# Mutating a nanobody against a VapC family toxin

The target is a bacterial VapC family toxin from a type II toxin-antitoxin system.

Target sequence: MRLLLDTVAFIWLVDGNTRLVESARAAITDPANELYLSAASAWEIAIKYELGRLRLRVPPHEYVVEQRRLHRINSLPITEESTLQVGKLPGLHRDPFDRILVAQAIVEGLTIVTSDRLVSMYPVRVIW

Starting nanobody (the binder, numbered sequentially along its chain): QVQLVESGGGSVQPGGSLRLSCVVSGYGIIILAAGWFRQVPGKGLEWVSGIIWEDDKTYYADSVKGRFTISQDNAKNTVYLQMNSLKPEDTAMYYCAAWVRDYDSGYERKYWGKGTQVTVSS

Backbone model:
């Protein structure tokens, strides 16, 4: 499978947080699966860190790049096609970071790793 | 293995009603969310309605609000779509989808039915 981690799943993976359930962790660690983290998630992490809402041992630039490398996670850039797909989504989420992740998964044919059950209401594959 | 089977599709005149059913089967499954999607040939998949199983929260696309009602019967592992005041624009293949924790895979994931045709002819 080609997996797109949502932002919180990435953070929980890095922290060893048990809120990342064993089935999601098993999917992430399966070498048959390709892993992706959106540039939008990197942006969200940077914003939360700046606002004091996310504590990191190193700045976001170092955190994201190193943890992606350690966990074999590819960076997923945001394309014009993906941004324009956002306007076609039903109004289930208001957060632009959530909306762009869904749009990227639709355009790129990715499965989203997320605990957010509302994501299942989009025409996208989900796993947790 | 998890399976979704839709039923209740058919042909109806404008203004008519249909009730779609989707039975979710599998050993030891827990349904977490379910929904209905539709597709007109040559167009993308459109979300119609969804329900969160635990708290019965319902969600509707703007195009169907007030006309369609989603509901669930937990004892039968079944999700329904009551479609009233049907319009020619509602003509499509209707697909059931469910977010399920299945016993065999141990994952929570979205499963799809094969679809049921709804035709509203003027």
């Amino acid at each position: 499978m080609r997996l797109l981690l949502d932002t919180v799943a990435f953070i929980w993976l890095v922290d060893g947080n048990t809120r990342l359930v064993e089935s999601a962790r098993a999917a992430i660690t399966d070498p048959a699966n390709e892993l992706y983290l959106s540039a939008a998630s990197a942006w969200e992490i940077a914003i939360k860190y700046e606002l004091g809402r996310l504590r990191l041992r190193v700045p976001p630039h170092e955190y994201v790049v190193e943890q992606r490398r350690l966990h074999r996670i590819n960076s997923l850039p945001i394309t014009e096609e993906s941004t324009l797909q956002v306007g076609k989504l039903p109004g289930l989420h208001r957060d632009p970071f959530d909306r762009i992740l869904v749009a990227q998964a639709i355009v790129e044919g990715l499965t989203i790793v997320t605990s957010d059950r509302l994501v299942s209401m989009y025409p996208v594959r989900v796993i947790w | 293995q998890v399976q979704l089977v839709e039923s209740g599709g058919g042909s109806v005149q404008p203004g008519g009603s249909l009730r779609l059913s989707c039975v979710v089967s599998g050993y030891g499954i827990i349904i977490l969310a379910a929904g209905w999607f539709r597709q007109v040939p040559g167009k993308g998949l459109e979300w119609v309605s969804g329900i969160i199983w635990e708290d019965d929260k319902t969600y509707y696309a703007d195009s169907v609000k007030g006309r369609f009602t989603i509901s669930q019967d937990n004892a039968k592992n079944t999700v329904y779509l009551q479609m009233n005041s049907l319009k020619p624009e509602d003509t499509a293949m209707y697909y059931c989808a469910a977010w399920v924790r299945d016993y065999d895979s141990g994952y929570e994931r979205k499963y799809w039915g094969k679809g049921t045709q709804v035709t509203v002819s003027s």

All structures and binding effects here are computed predictions, and experiments might show otherwise.

## Step 1: Trp99 to Ser

The binder's Trp99, in CDR3, packs against target residues Thr114, Asp116, Arg117, Ser120 and Val126. With Ser here, predicted association is strongly disfavored relative to the parent sequence, the best design so far, which is retained. No reliable binding pose emerges. Serine is probably too short to span this surface.

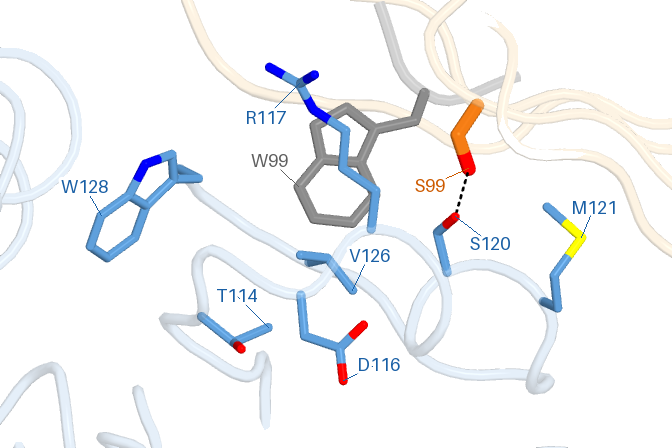
Trp99 to Ser near target Thr114, Arg117 and Val126, with the old side chain gray, the new one orange and target residues blue. Here and below, any dashes link polar atoms that lie close in one sampled model; the text goes by what most predictions agree on, which may be fewer bonds.

## Step 2: Gly106 to Glu

Gly106, in CDR3, grazes the target's Ser23. The Glu variant should bind far less avidly than the parent sequence and is discarded. Its placement is uncertain. The loop may need glycine's flexibility, or may lack room for a charged side chain.

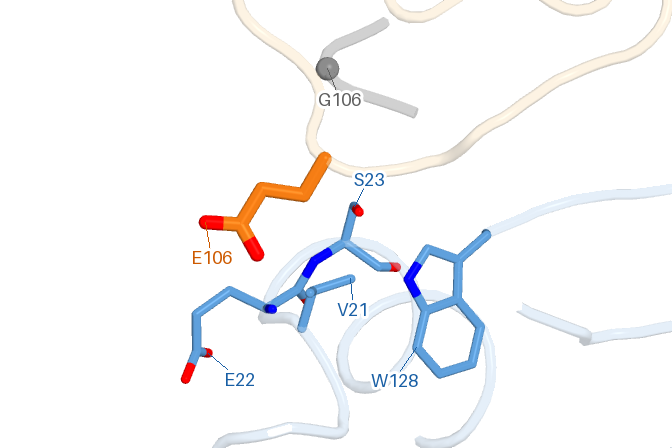
Gly106 to Glu near target Glu22, Ser23 and Trp128.

## Step 3: Tyr107 to His

Tyr107, in CDR3, rests against the target's Ser23 and Ile127. His likely makes the nanobody a much looser binder, so Tyr stays. The model finds no dependable pose. The more polar imidazole ring may be a poor partner for Ile127.

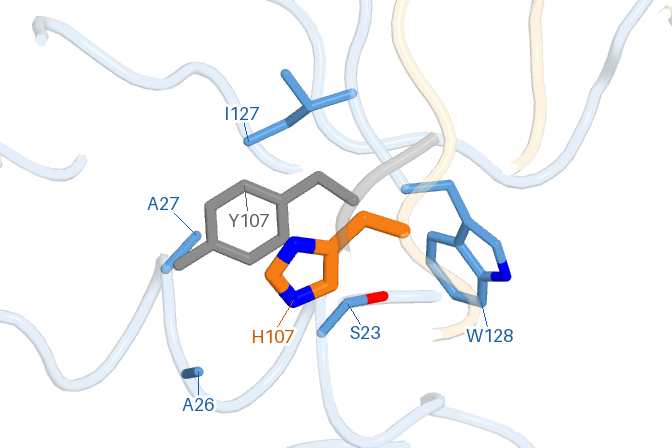
Tyr107 to His near target Ser23, Ile127 and Trp128.

## Step 4: Gly50 to Val

Gly50, in CDR2, lightly touches the target's Met121. The prediction for Val is much looser binding than the parent sequence, and the mutation is dropped. The complex is poorly defined. A branched side chain may crowd Met121 or the binder residues around it.

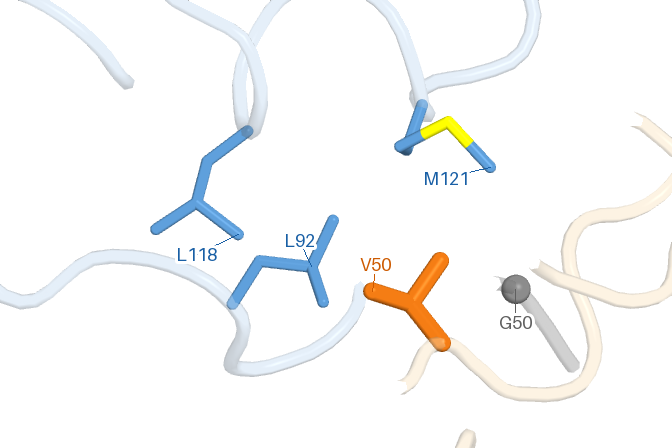
Gly50 to Val near target Leu92, Leu118 and Met121.

## Step 5: Ala34 to Leu

Ala34, in CDR1, also makes only glancing contact with the target's Met121. All told, the Leu variant is predicted to bind about as well as the parent sequence, which remains in place. Leu still only grazes Met121, so its extra bulk apparently adds little. A salt bridge appears between binder Glu108 and target Arg117, without a clear benefit.

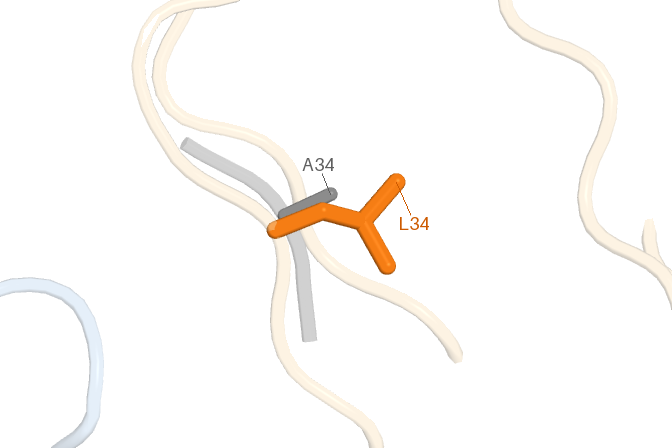
Ala34 to Leu, with no target residue close enough to be drawn.

## Step 6: Glu108 to Pro

Glu108, in CDR3, packs against the target's Trp128, and their backbones share a hydrogen bond. Pro is expected to lower affinity sharply and is not kept. No convincing pose is found. Proline removes the glutamate side chain, lacks an amide hydrogen and restricts the backbone, any of which could disturb this pairing.

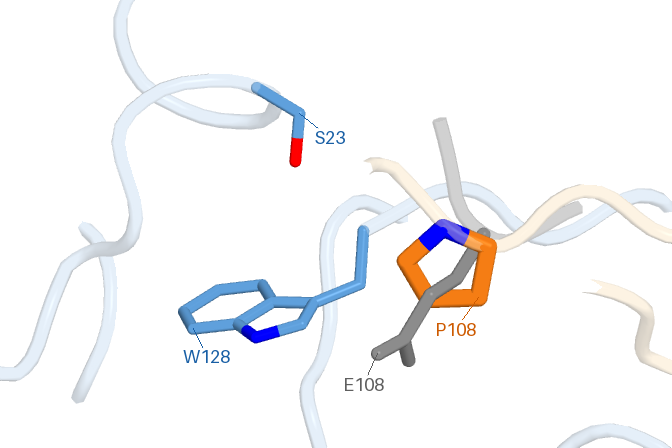
Glu108 to Pro near target Ser23 and Trp128.

## Step 7: Tyr107 to Leu

The binder's Tyr107 lies against the target's Ser23 and Ile127. With Leu, predicted association is favored, and this variant becomes the parent sequence. Leu keeps the Ser23 contact but loses the one with Ile127, so contacts alone do not explain the gain. Given the result with His, a compact nonpolar side chain may fit better than a ring bearing polar atoms.

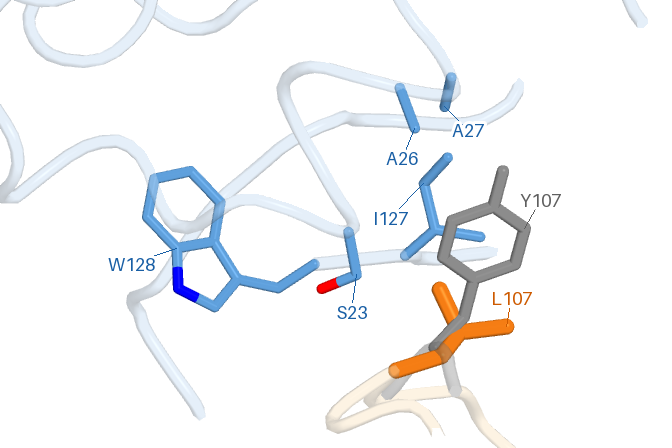
Tyr107 to Leu near target Ser23, Ala26 and Ile127.

## Step 8: Lys110 to Phe

Lys110, in CDR3, hydrogen-bonds to the target backbone at Ser120, Tyr122 and Val124 and packs against Ser120. The Phe variant should bind far less avidly and is set aside. It cannot be positioned with confidence. Lysine's amino group can donate to several backbone carbonyls at once, which a phenyl ring cannot do.

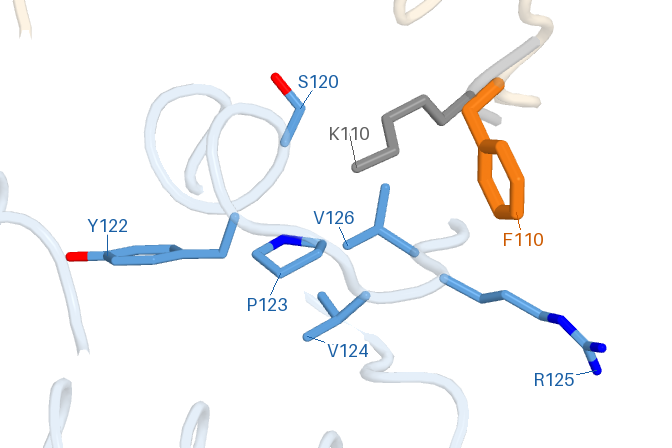
Lys110 to Phe near target Ser120, Tyr122 and Val124.

## Step 9: Glu108 to Pro

In the current parent sequence, Glu108 forms a salt bridge with the target's Arg117 as well as pairing with Trp128. Pro likely makes a much looser binder, and Glu stays. Again no reliable pose emerges, plausibly because proline compromises both the charge pair and the backbone pairing.

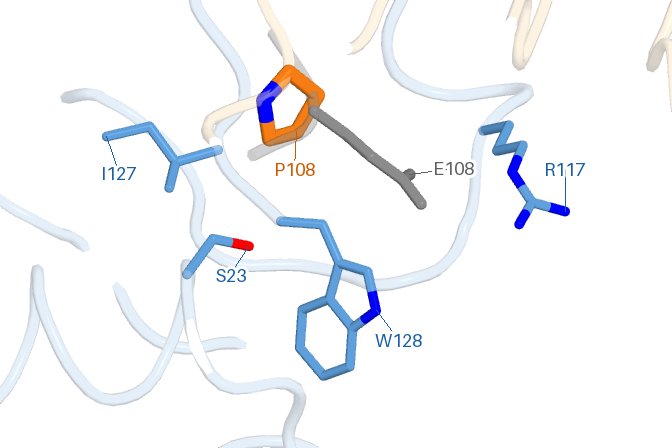
Glu108 to Pro near target Arg117 and Trp128.

## Step 10: Tyr59 to Leu

Tyr59, in CDR2, covers the target's Leu92, Leu118 and Met121. The computed result for Leu is far looser binding, leaving the parent sequence unchanged. The binding mode is unresolved. Although nonpolar like this patch, leucine probably lacks the ring's reach and flat surface.

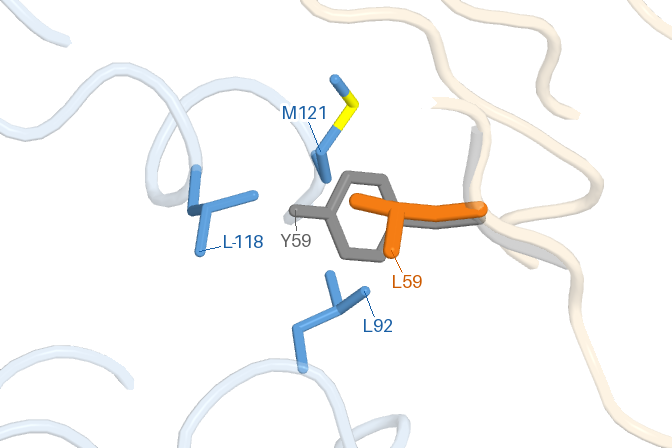
Tyr59 to Leu near target Leu92, Leu118 and Met121.

## Step 11: Ser105 to Gly

Ser105, in CDR3, just brushes the target's Ser23. On balance, the Gly variant is predicted to bind more strongly, and it becomes the parent sequence. Gly makes equally little contact, but binder Leu107 now packs against target Ile127 and Trp128. A more flexible loop may let that leucine settle into place.

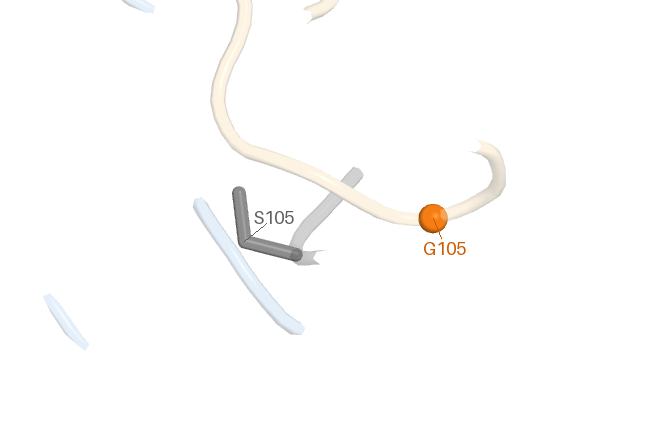
Ser105 to Gly, with no target residue close enough to be drawn.

## Step 12: Leu107 to Glu

The binder's Leu107 now touches the target's Ser23, Ile127 and Trp128. Glu is expected to lower affinity greatly, so Leu is retained. Of these contacts, only Ser23 remains. A carboxylate is costly to strip of water and probably suits the two hydrophobic residues poorly.

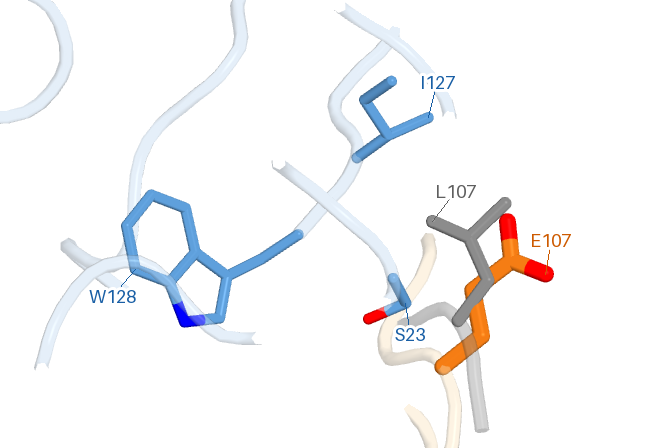
Leu107 to Glu near target Ser23, Ile127 and Trp128.

## Step 13: Trp99 to Ser

Binder Trp99 now lies across the target's Asp116, Arg117, Ser120 and Val126. With Ser, modelled association is heavily disfavored relative to the parent sequence, which stands. No trustworthy pose results, suggesting that the mutations at 105 and 107 cannot compensate for a short side chain here.

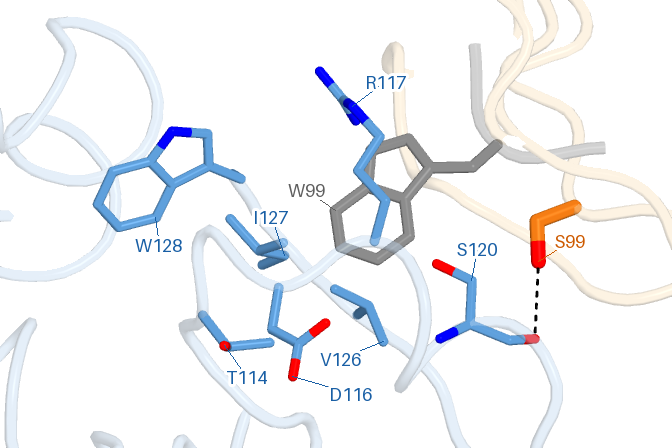
Trp99 to Ser near target Asp116, Arg117, Ser120 and Val126.

## Step 14: Ile51 to Pro

Ile51, in CDR2, has only marginal contact with the target's Met121. The Pro variant should bind much less avidly and is discarded. Its placement is uncertain. So slight a contact hardly explains the loss; proline may instead distort the binder's own strand.

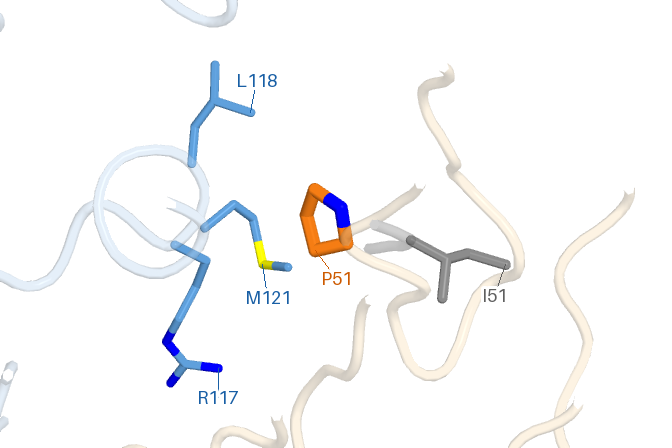
Ile51 to Pro near target Arg117, Leu118 and Met121.

## Step 15: Ile51 to Phe and Trp99 to Arg

The binder's Ile51 grazes the target's Met121, while Trp99 packs against Asp116, Arg117, Ser120 and Val126. Together, Phe and Arg likely make a tighter binder, and both enter the parent sequence.

Phe51 still only grazes Met121. Arg99 packs against Arg117, Ser120 and Val126, and hydrogen-bonds to Ser120 and the backbone of Thr114 and Asp116. These bonds may outweigh the nearby like charge of target Arg117 and the packing lost between binder Leu107 and target Trp128, and between binder Lys110 and target Ser120. Neither mutation is tested alone, so the credit cannot be divided.

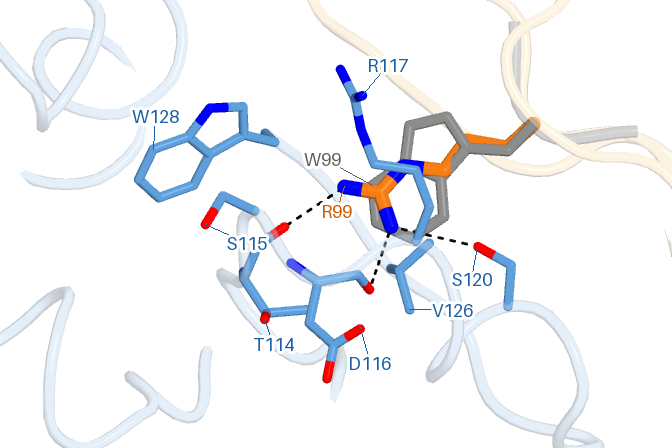
Trp99 to Arg near target Thr114, Asp116, Arg117 and Ser120.

## Step 16: Glu108 to Ser and Lys110 to Phe

Binder Glu108 pairs with the target's Arg117 and Trp128, and Lys110 hydrogen-bonds to the target backbone at Ser120 and Tyr122. The double variant is predicted to be far looser than the parent sequence and is dropped.

The pose shifts: Ser108 hydrogen-bonds to the backbone of target Val126, and Phe110 leans on target Pro123. Binder Ile52 and Tyr59 gain contact with target Met121, and binder Arg99 bonds to the target's Ser120 backbone. However, binder Leu32 leaves target Arg117, and binder Phe37 leaves target Met121 and Tyr122. The new contacts apparently cannot replace the original anchors.

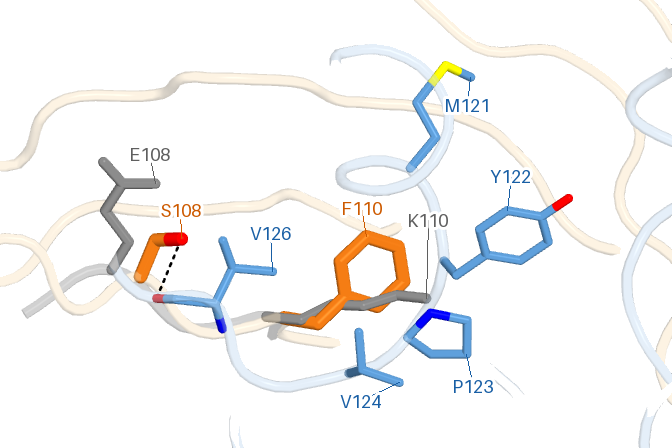
Glu108 to Ser and Lys110 to Phe near target Tyr122, Pro123 and Val126.

## Step 17: Glu108 to Ser

This time Glu108, the partner of target Arg117 and Trp128, changes alone. Overall, the Ser variant is predicted to bind much more weakly, so Glu stays. No well-defined complex emerges. Serine can still make backbone hydrogen bonds, which suggests that glutamate's charge or length matters too.

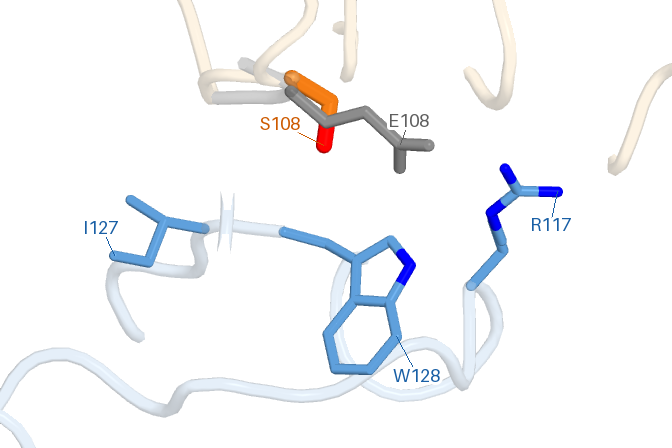
Glu108 to Ser near target Arg117, Ile127 and Trp128.

## Step 18: Ile52 to Tyr

Ile52, in CDR2, sits against the target's Arg117 and Leu118. Tyr is expected to reduce affinity markedly and is not adopted. The model cannot settle on a pose, perhaps because the ring is too bulky to fit against this helix.

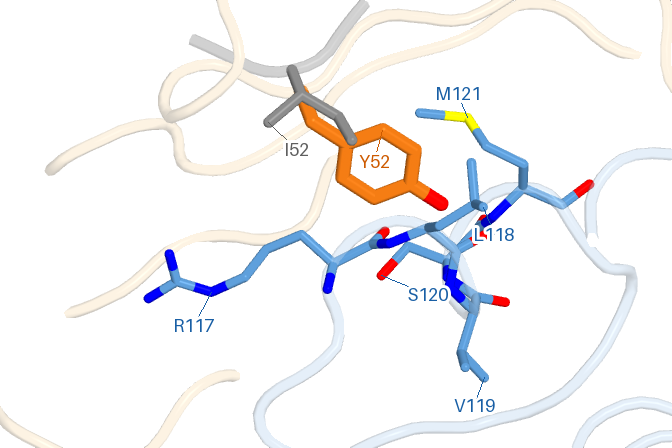
Ile52 to Tyr near target Arg117, Leu118 and Met121.

## What the target asks of a binder

The best design is that of step 15, carrying Ile51 to Phe, Trp99 to Arg, Ser105 to Gly and Tyr107 to Leu. Its interface is confidently modelled, and it is predicted to bind far better than the starting nanobody.

Final sequence: QVQLVESGGGSVQPGGSLRLSCVVSGYGIIILAAGWFRQVPGKGLEWVSGFIWEDDKTYYADSVKGRFTISQDNAKNTVYLQMNSLKPEDTAMYYCAARVRDYDGGLERKYWGKGTQVTVSS

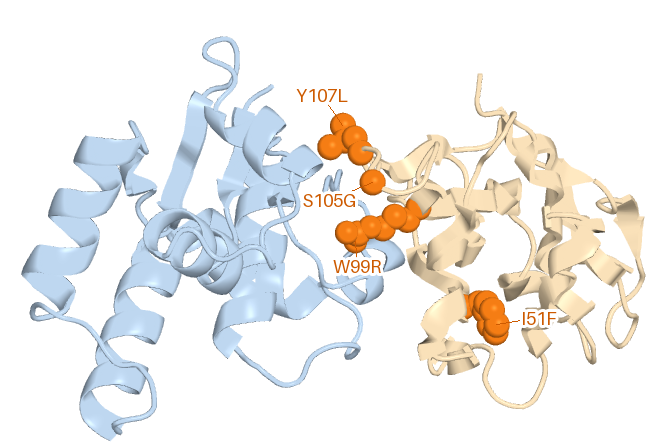
The final complex, with the target pale blue, the binder pale orange and side chains that differ from the start as orange spheres.

The predictions favor nonpolar cover for the target's Pro90, Leu92, Leu118 and Met121, supplied by the binder's framework residues Phe37 and Trp47 together with Ile52 and Tyr59. Target Arg117 is met by two acidic binder residues, Glu54 and Glu108, and the latter also pairs with the backbone of target Trp128.

In CDR3, the predictions favor a long side chain at 99, either Trp or, alongside Phe51, the hydrogen-bonding Arg. They also favor Lys110 to reach the target backbone, nonpolar Leu107 beside target Ile127, and flexible glycines at 105 and 106.

They disfavor shrinking binder residues 59, 99 or 108, adding bulk at 50 or 52, and introducing proline at 51 or 108, Glu at 106, His or Glu at 107, or Phe at 110.